Target, the Clp protease adaptor ClpS from Cytophagia: MRLSYKEQESVDVLEEVVEEDLCDLVVFNDDVNTFEHVINILMKVCKHSAEQAEQCTLLIHYKGKCTVKHGSFTELRPMCESILDAGITATVM

Starting binder, a nanobody numbered sequentially: QVQLQESGGGLVQPGGSLRLSCAASGTGANLSYMGWYRQAPGKERELVASIVGGGLTLYAESVEGRFTISRDNVKNTLYLQMNSLKPEDTAMYYCRDENTLSWGQGTQVTVSS

Backbone model:
């Protein structure tokens, strides 16, 4: 008796079907938030590692802004709202 | 309340070196998020170097490769090693605790032949 399995490979005619417009979630520097607060919010809301959040916080401070997440508007809008609720200036572009 | 005291400034020739220190004390003092800033006469205060809790550093383009920020958590002291100094580096230098938003009083660095 031979072991056999069937791999049923259907013809895949899927092209990249639909891609929502990709947006950027951008956080801006302000003079009222501590580094610790910004770092904690980026980790909580954007799921950054501590290292990613620290890097973004330095860029926000030095360059005035940083893109912290890419995604669809639908995905990014609730993240942006959470960041704004935390008192940090942000927008979806 | 955090208190920050800079020291180590002085007069130095172009190409010379200085090491600035910032001693932190008081309630809530730590060195997790710190920066060095400078202000030249007639100019805005500008960021020179930053360091965060994970040890990541960032430098102003004008000082990169010449200045090094570091800290000693045992002595509760922030440092700025300044090499290859230029007349354009002449300024009052301040440390800042980015967590408490506290400033030091500053230490003068003058680079002149």
């Amino acid at each position: 008796m031979r072991l056999s399995y069937k791999e049923q490979e259907s013809v895949d005619v899927l092209e990249e079907v639909v891609e929502e417009d990709l947006c950027d979630l951008v956080v801006f520097n302000d003079d009222v938030n501590t580094f610790e607060h910004v770092i904690n919010i980026l980790m909580k809301v954007c799921k950054h590692s501590a290292e990613q959040a620290e890097q973004c916080t330095l860029l926000i401070h030095y360059k005035g802004k940083c893109t912290v997440k890419h995604g669809s508007f639908t995905e990014l809008r609730p993240m942006c709202e959470s960041i704004l609720d935390a008192g940090i200036t942000a927008t979806v572009m | 309340q955090v208190q920050l005291q800079e020291s180590g400034g002085g007069l130095v020739q172009p190409g010379g070196s200085l090491r600035l220190s910032c001693a932190a004390s008081g309630t809530g003092a730590n060195l997790s998020y710190m920066g060095w800033y400078r202000q030249a006469p007639g100019k805005e205060r500008e960021l020179v170097a930053s360091i965060v809790g994970g040890g990541l550093t960032l430098y102003a383009e004008s000082v990169e490769g010449r200045f090094t920020i570091s800290r000693d958590n045992v002595k509760n002291t922030l440092y700025l090693q300044m090499n290859s100094l230029k007349p354009e580096d002449t300024a009052m230098y301040y440390c800042r605790d980015e967590n408490t938003l506290s400033w030091g009083q500053g230490t003068q660095v003058t680079v002149s032949s």

The site is mostly helical. Target Phe35, Ile39, Leu58 and Tyr62 offer nonpolar surface, alongside acidic Glu36, Glu51 and Glu54. All structures and outcomes here are computed, not measured in a lab. Each mutant is compared with the parent, the best design so far, which stays in place unless beaten.

## Mutant 1

Q: Would changing binder tyrosine 33 to arginine, glycine 54 to asparagine, leucine 56 to asparagine and tyrosine 59 to phenylalanine outcompete the parent?

A: No, it is predicted to lose. In the parent, CDR1's Tyr33 rests on target Phe35, Glu36 and Ile39, and CDR2's Leu56 on target Gln55 and Leu58. Polar replacements may suit these contacts poorly, but the mutant has no reliable pose.

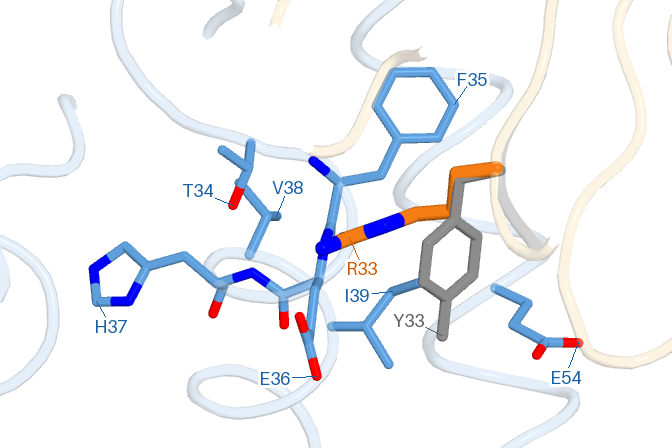
Tyrosine 33 to arginine, overlaid on the parent's pose near target Phe35 and Ile39, with the old side chain gray, the new orange and target residues blue. Dashes in these pictures mark polar contacts in a single prediction; the text goes by what most predictions agree on, which may be fewer bonds.

## Mutant 2

Q: Does binder threonine 57 to phenylalanine push predicted affinity up or down?

A: Down. This CDR2 threonine only grazes target Leu58, and the mutant's placement is uncertain, so contacts leave the loss unexplained.

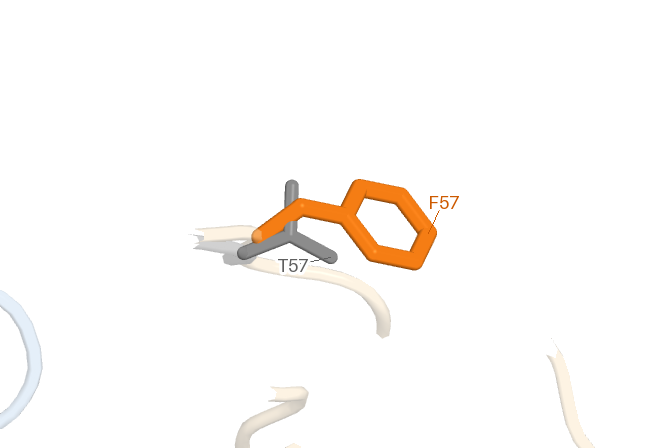
Threonine 57 to phenylalanine, with no target residue close enough to draw.

## Mutant 3

Q: Would dropping binder leucine 58 to isoleucine from the panel mean missing a better binder?

A: No, predicted binding is about the same. This CDR2 leucine lies against target Leu58 and Tyr62. Isoleucine is similarly sized and hydrophobic, though its contacts here are unresolved.

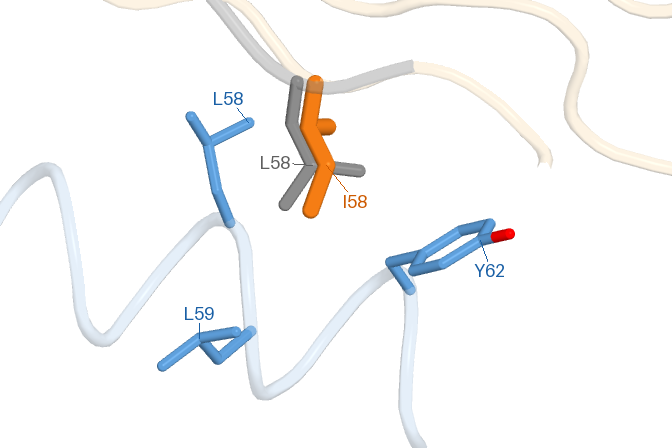
Leucine 58 to isoleucine beside target Leu58, Leu59 and Tyr62.

## Mutant 4

Q: Would binder serine 50 to histidine beat the parent?

A: No, it is expected to lose. CDR2's small serine just brushes target Leu58 and His61. A ring may crowd that space, though no dependable pose confirms this.

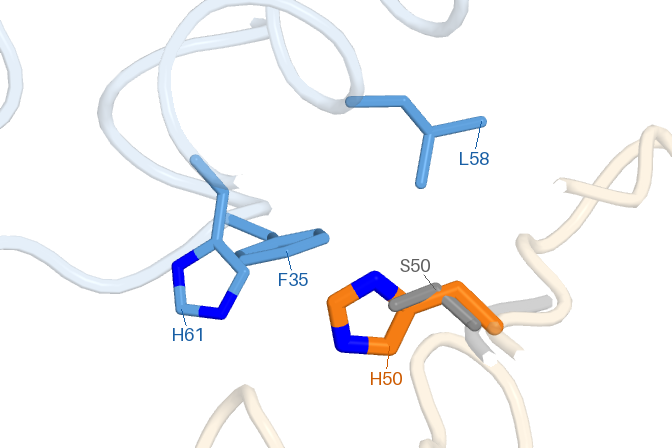
Serine 50 to histidine near target Phe35, Leu58 and His61.

## Mutant 5

Q: Which way do binder tyrosine 33 to leucine, tyrosine 59 to aspartate and leucine 101 to isoleucine move predicted affinity?

A: Down. Tyr59 and CDR3's Leu101 hardly meet the target, so losing Tyr33's broad ring is a plausible cause. The changes cannot be separated, however, and the pose is unsettled.

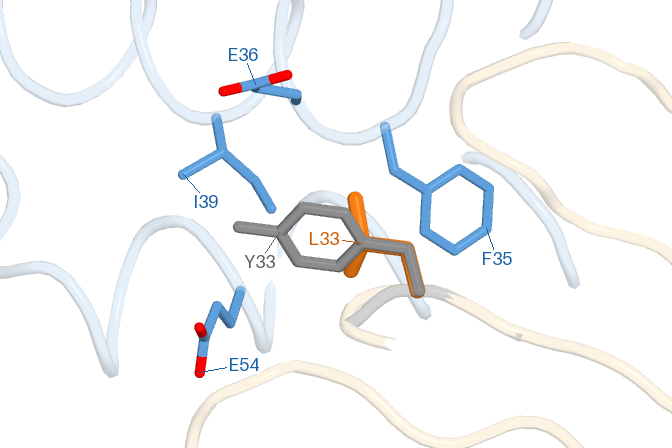
Tyrosine 33 to leucine, overlaid on the parent's pose near target Phe35 and Ile39.

## Mutant 6

Q: Would skipping binder tyrosine 33 to threonine mean overlooking a better binder?

A: No, predicted binding declines. This single change shows that position 33 matters. No clear pose emerges, but threonine is probably too short to cover target Phe35 and Ile39 as the ring does.

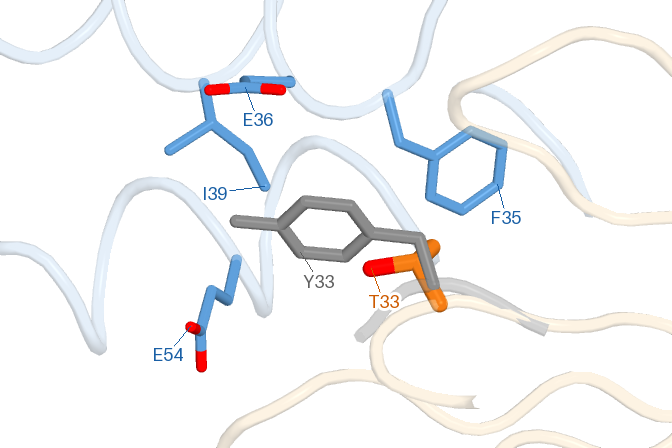
Tyrosine 33 to threonine beside target Phe35, Glu36 and Ile39.

## Mutant 7

Q: Would binder tyrosine 33 to glutamine, serine 50 to glutamate, threonine 57 to asparagine and asparagine 99 to lysine outcompete the parent?

A: No, the modelled mutant loses. It gives up the ring again, along with CDR3's Asn99, which hydrogen bonds to both the backbone and side chain of target Glu36. Lysine could pair with that acid, but no trustworthy pose shows it doing so.

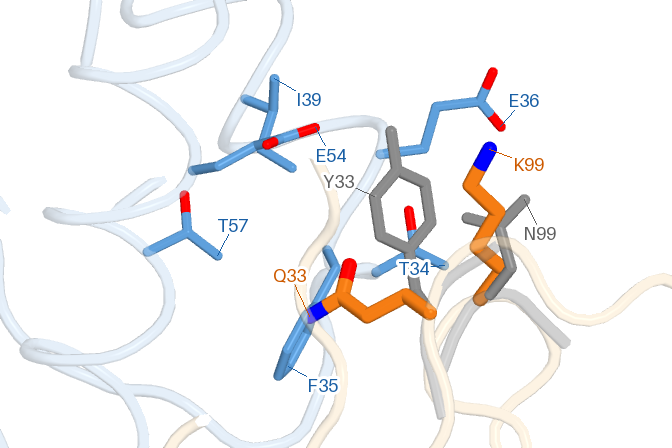
Tyrosine 33 to glutamine and asparagine 99 to lysine, overlaid on the parent's pose near target Phe35 and Glu36.

## Mutant 8

Q: Does binder valine 52 to tyrosine raise or lower predicted affinity?

A: It lowers it. CDR2's valine nestles among target Phe35, Glu54 and Leu58. Tyrosine may be too bulky there, although its placement is uncertain.

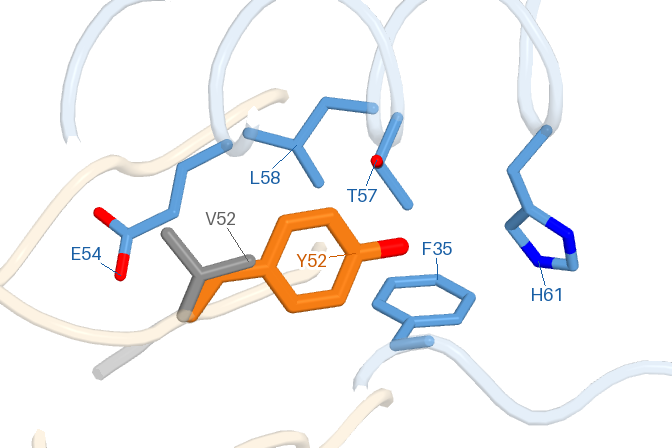
Valine 52 to tyrosine, overlaid on the parent's pose near target Phe35, Glu54 and Leu58.

## Mutant 9

Q: Would dropping binder glycine 53 to asparagine, leucine 56 to phenylalanine and glutamate 98 to asparagine mean missing a better binder?

A: Yes, this mutant is predicted to bind better and becomes the parent. Phe56 keeps contact with target Gln55 and trades target Leu58 for Glu51. CDR3's Asn98 retains the packing and backbone hydrogen bond with target Phe35, while shedding a negative charge near an acidic site. Asn53, like the glycine, only skims target Glu54. The larger ring or the lost charge could help, but neither is tested alone.

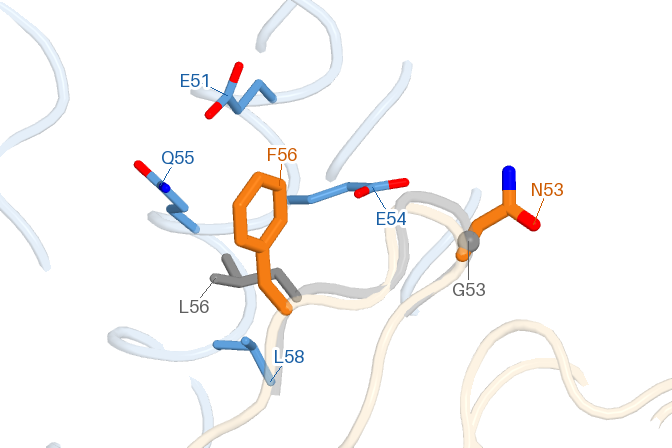
Leucine 56 to phenylalanine and glycine 53 to asparagine near target Glu51, Glu54 and Gln55.

## Mutant 10

Q: Would binder leucine 58 to isoleucine outcompete this parent?

A: Yes, by a large predicted margin, and it is carried forward. Both side chains contact target Leu58, Leu59 and Tyr62, so the contacts alone do not explain the gain. The same change made little difference earlier, when the parent's leucine did not pack against target Leu59. Isoleucine's branching may fit better in this new setting.

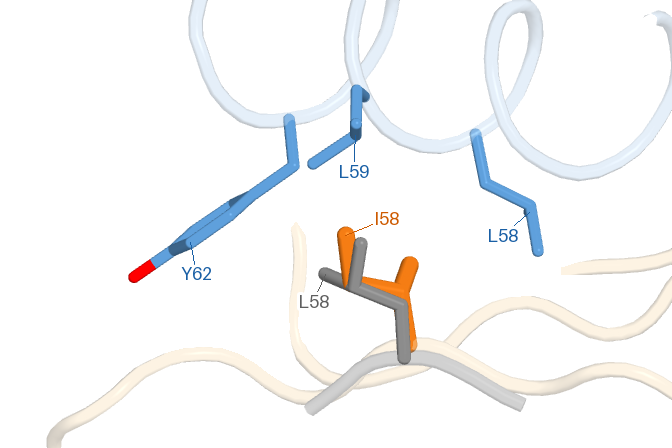
Leucine 58 to isoleucine against target Leu58, Leu59 and Tyr62.

## Mutant 11

Q: Do binder leucine 31 to threonine, asparagine 53 to arginine, glycine 54 to serine and tyrosine 59 to glutamate push predicted affinity up or down?

A: Up, and all four pass into the parent. Ser54 keeps glycine's backbone hydrogen bond to target Glu54 and adds another through its hydroxyl. Arg53 brings positive charge near target Glu36 and Glu54, touching them only lightly. Elsewhere, binder Tyr33 gains a hydrogen bond to target Glu54, and binder Glu61 a salt bridge with target Lys63. Positions 31 and 59 make little or no contact, before or after.

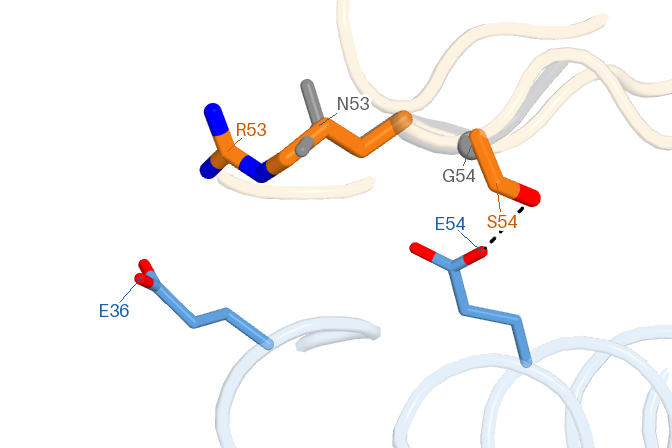
Glycine 54 to serine and asparagine 53 to arginine near target Glu36 and Glu54.

## Mutant 12

Q: Would leaving out binder asparagine 98 to glycine mean missing a better binder?

A: No, predicted binding falls sharply and the pose becomes unreliable. Asparagine, like glutamate before it, leans on target Phe35. Glycine has no side chain to do so, and its flexibility may loosen the backbone hydrogen bond to that residue.

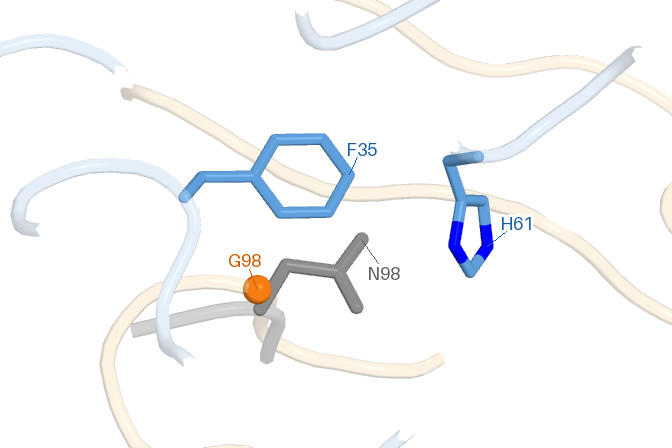
Asparagine 98 to glycine near target Phe35 and His61.

## Mutant 13

Q: Would binder arginine 53 to histidine, threonine 57 to leucine, isoleucine 58 to serine and leucine 101 to valine beat the parent?

A: No, it is predicted to lose heavily, with no convincing pose. Small, polar serine probably cannot replace isoleucine against target Leu58, Leu59 and Tyr62. Binder Leu101 now rests on target Val32 and Thr34, so shortening it may also cost, as may losing arginine's charge.

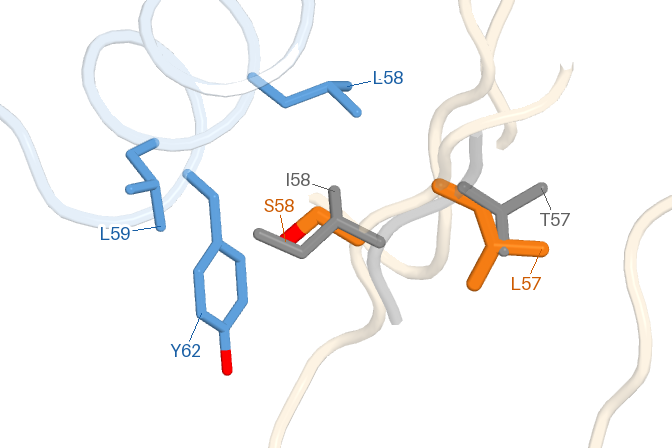
Isoleucine 58 to serine and threonine 57 to leucine near target Leu58, Leu59 and Tyr62.

## Mutant 14

Q: Where do binder arginine 53 to glycine, phenylalanine 56 to leucine, isoleucine 58 to leucine and asparagine 98 to glutamate send predicted affinity?

A: Far down. All four restore starting residues. Position 56 swaps target Glu51 for Leu58, and position 58 loses target Leu59. Binder Tyr33 loses its hydrogen bond to target Glu54, and binder Asn99 its bond to the target's Glu36 side chain. Gly53's new backbone bond to target Glu54 evidently cannot compensate.

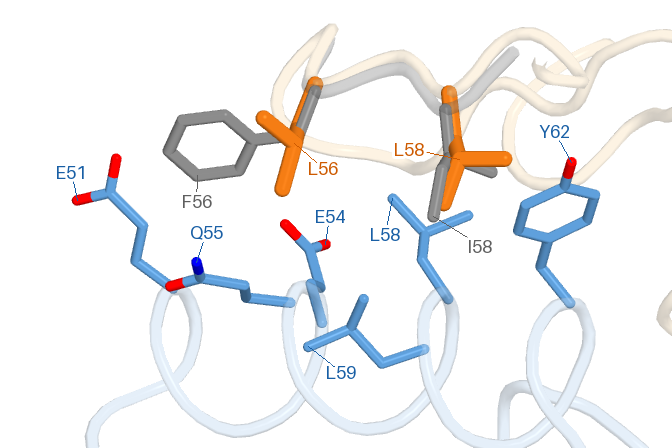
Isoleucine 58 to leucine and phenylalanine 56 to leucine near target Glu51, Leu59 and Tyr62.

## Mutant 15

Q: Would passing over binder arginine 53 to glycine, on its own, mean missing a better binder?

A: No, predicted binding declines. Glycine again bonds to target Glu54 through its backbone, and binder Asn99 again loses its bond to the target's Glu36 side chain. Arginine thus contributes despite its light contact, perhaps by attracting both acids.

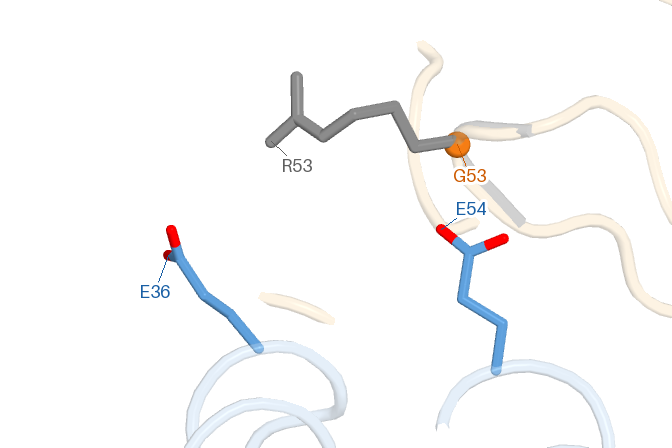
Arginine 53 to glycine near target Glu36 and Glu54.

## Mutant 16

Q: Would binder serine 50 to proline, valine 52 to methionine and arginine 53 to asparagine outcompete the parent?

A: No, it is expected to lose badly. Packing is added: Pro50 and Phe56 meet target Leu58, Met52 reaches target Thr57, and Tyr33 presses on target Glu54. Yet binder Phe56, Ile58 and Ala60 lose their packing with target Glu51, Leu59 and Tyr62, respectively. Extra central bulk may displace these outer contacts, and arginine's charge is gone too.

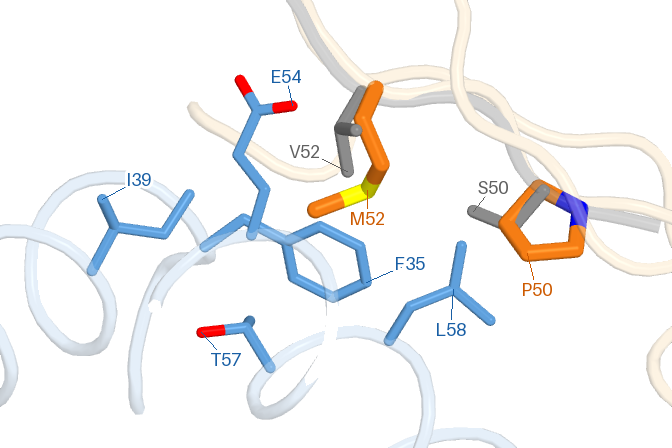
Valine 52 to methionine and serine 50 to proline near target Phe35, Thr57 and Leu58.

## What this target wants

Mutant 11 is the best design overall: QVQLQESGGGLVQPGGSLRLSCAASGTGANTSYMGWYRQAPGKERELVASIVRSGFTIEAESVEGRFTISRDNVKNTLYLQMNSLKPEDTAMYYCRDNNTLSWGQGTQVTVSS

It is predicted to bind far better than the start, with a moderately confident interface.

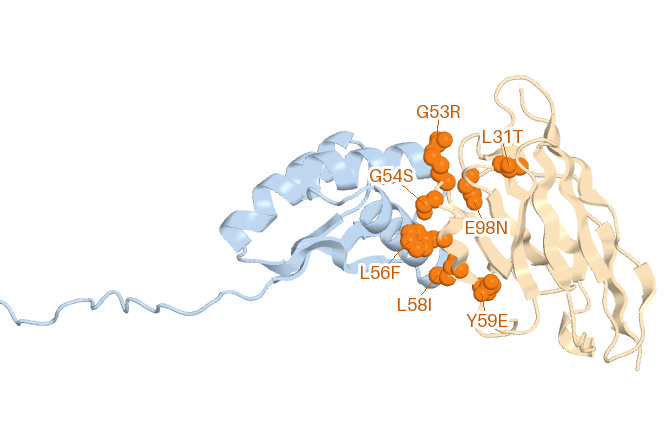
The final complex, with the target pale blue, the binder pale orange and side chains that differ from the start as orange spheres.

The predictions favor a closely fitted hydrophobic center. Binder Tyr33's ring covers target Phe35 and Ile39, compact Val52 sits between target Phe35 and Leu58, and branched Ile58 meets target Leu58, Leu59 and Tyr62. Framework Tyr37, Leu47 and Ala60, never varied, support these at target His61 and Tyr62.

Around that center, they favor hydrogen bond donors and positive charge facing the target's acids: binder Tyr33 and Ser54 at Glu54, Asn99 at Glu36, and Arg53 near both. Binder Asn98 holds target Phe35, Phe56 reaches target Glu51, and Glu61 pairs with target Lys63. Ser54, Phe56 and Asn98 were introduced only in groups, so their individual gains are uncertain.

The predictions argue against removing the ring at binder position 33, adding bulk at 50, 52 or 57, or placing glycine at 53 or 98. They also suggest retesting a neutral change once its neighbors have changed.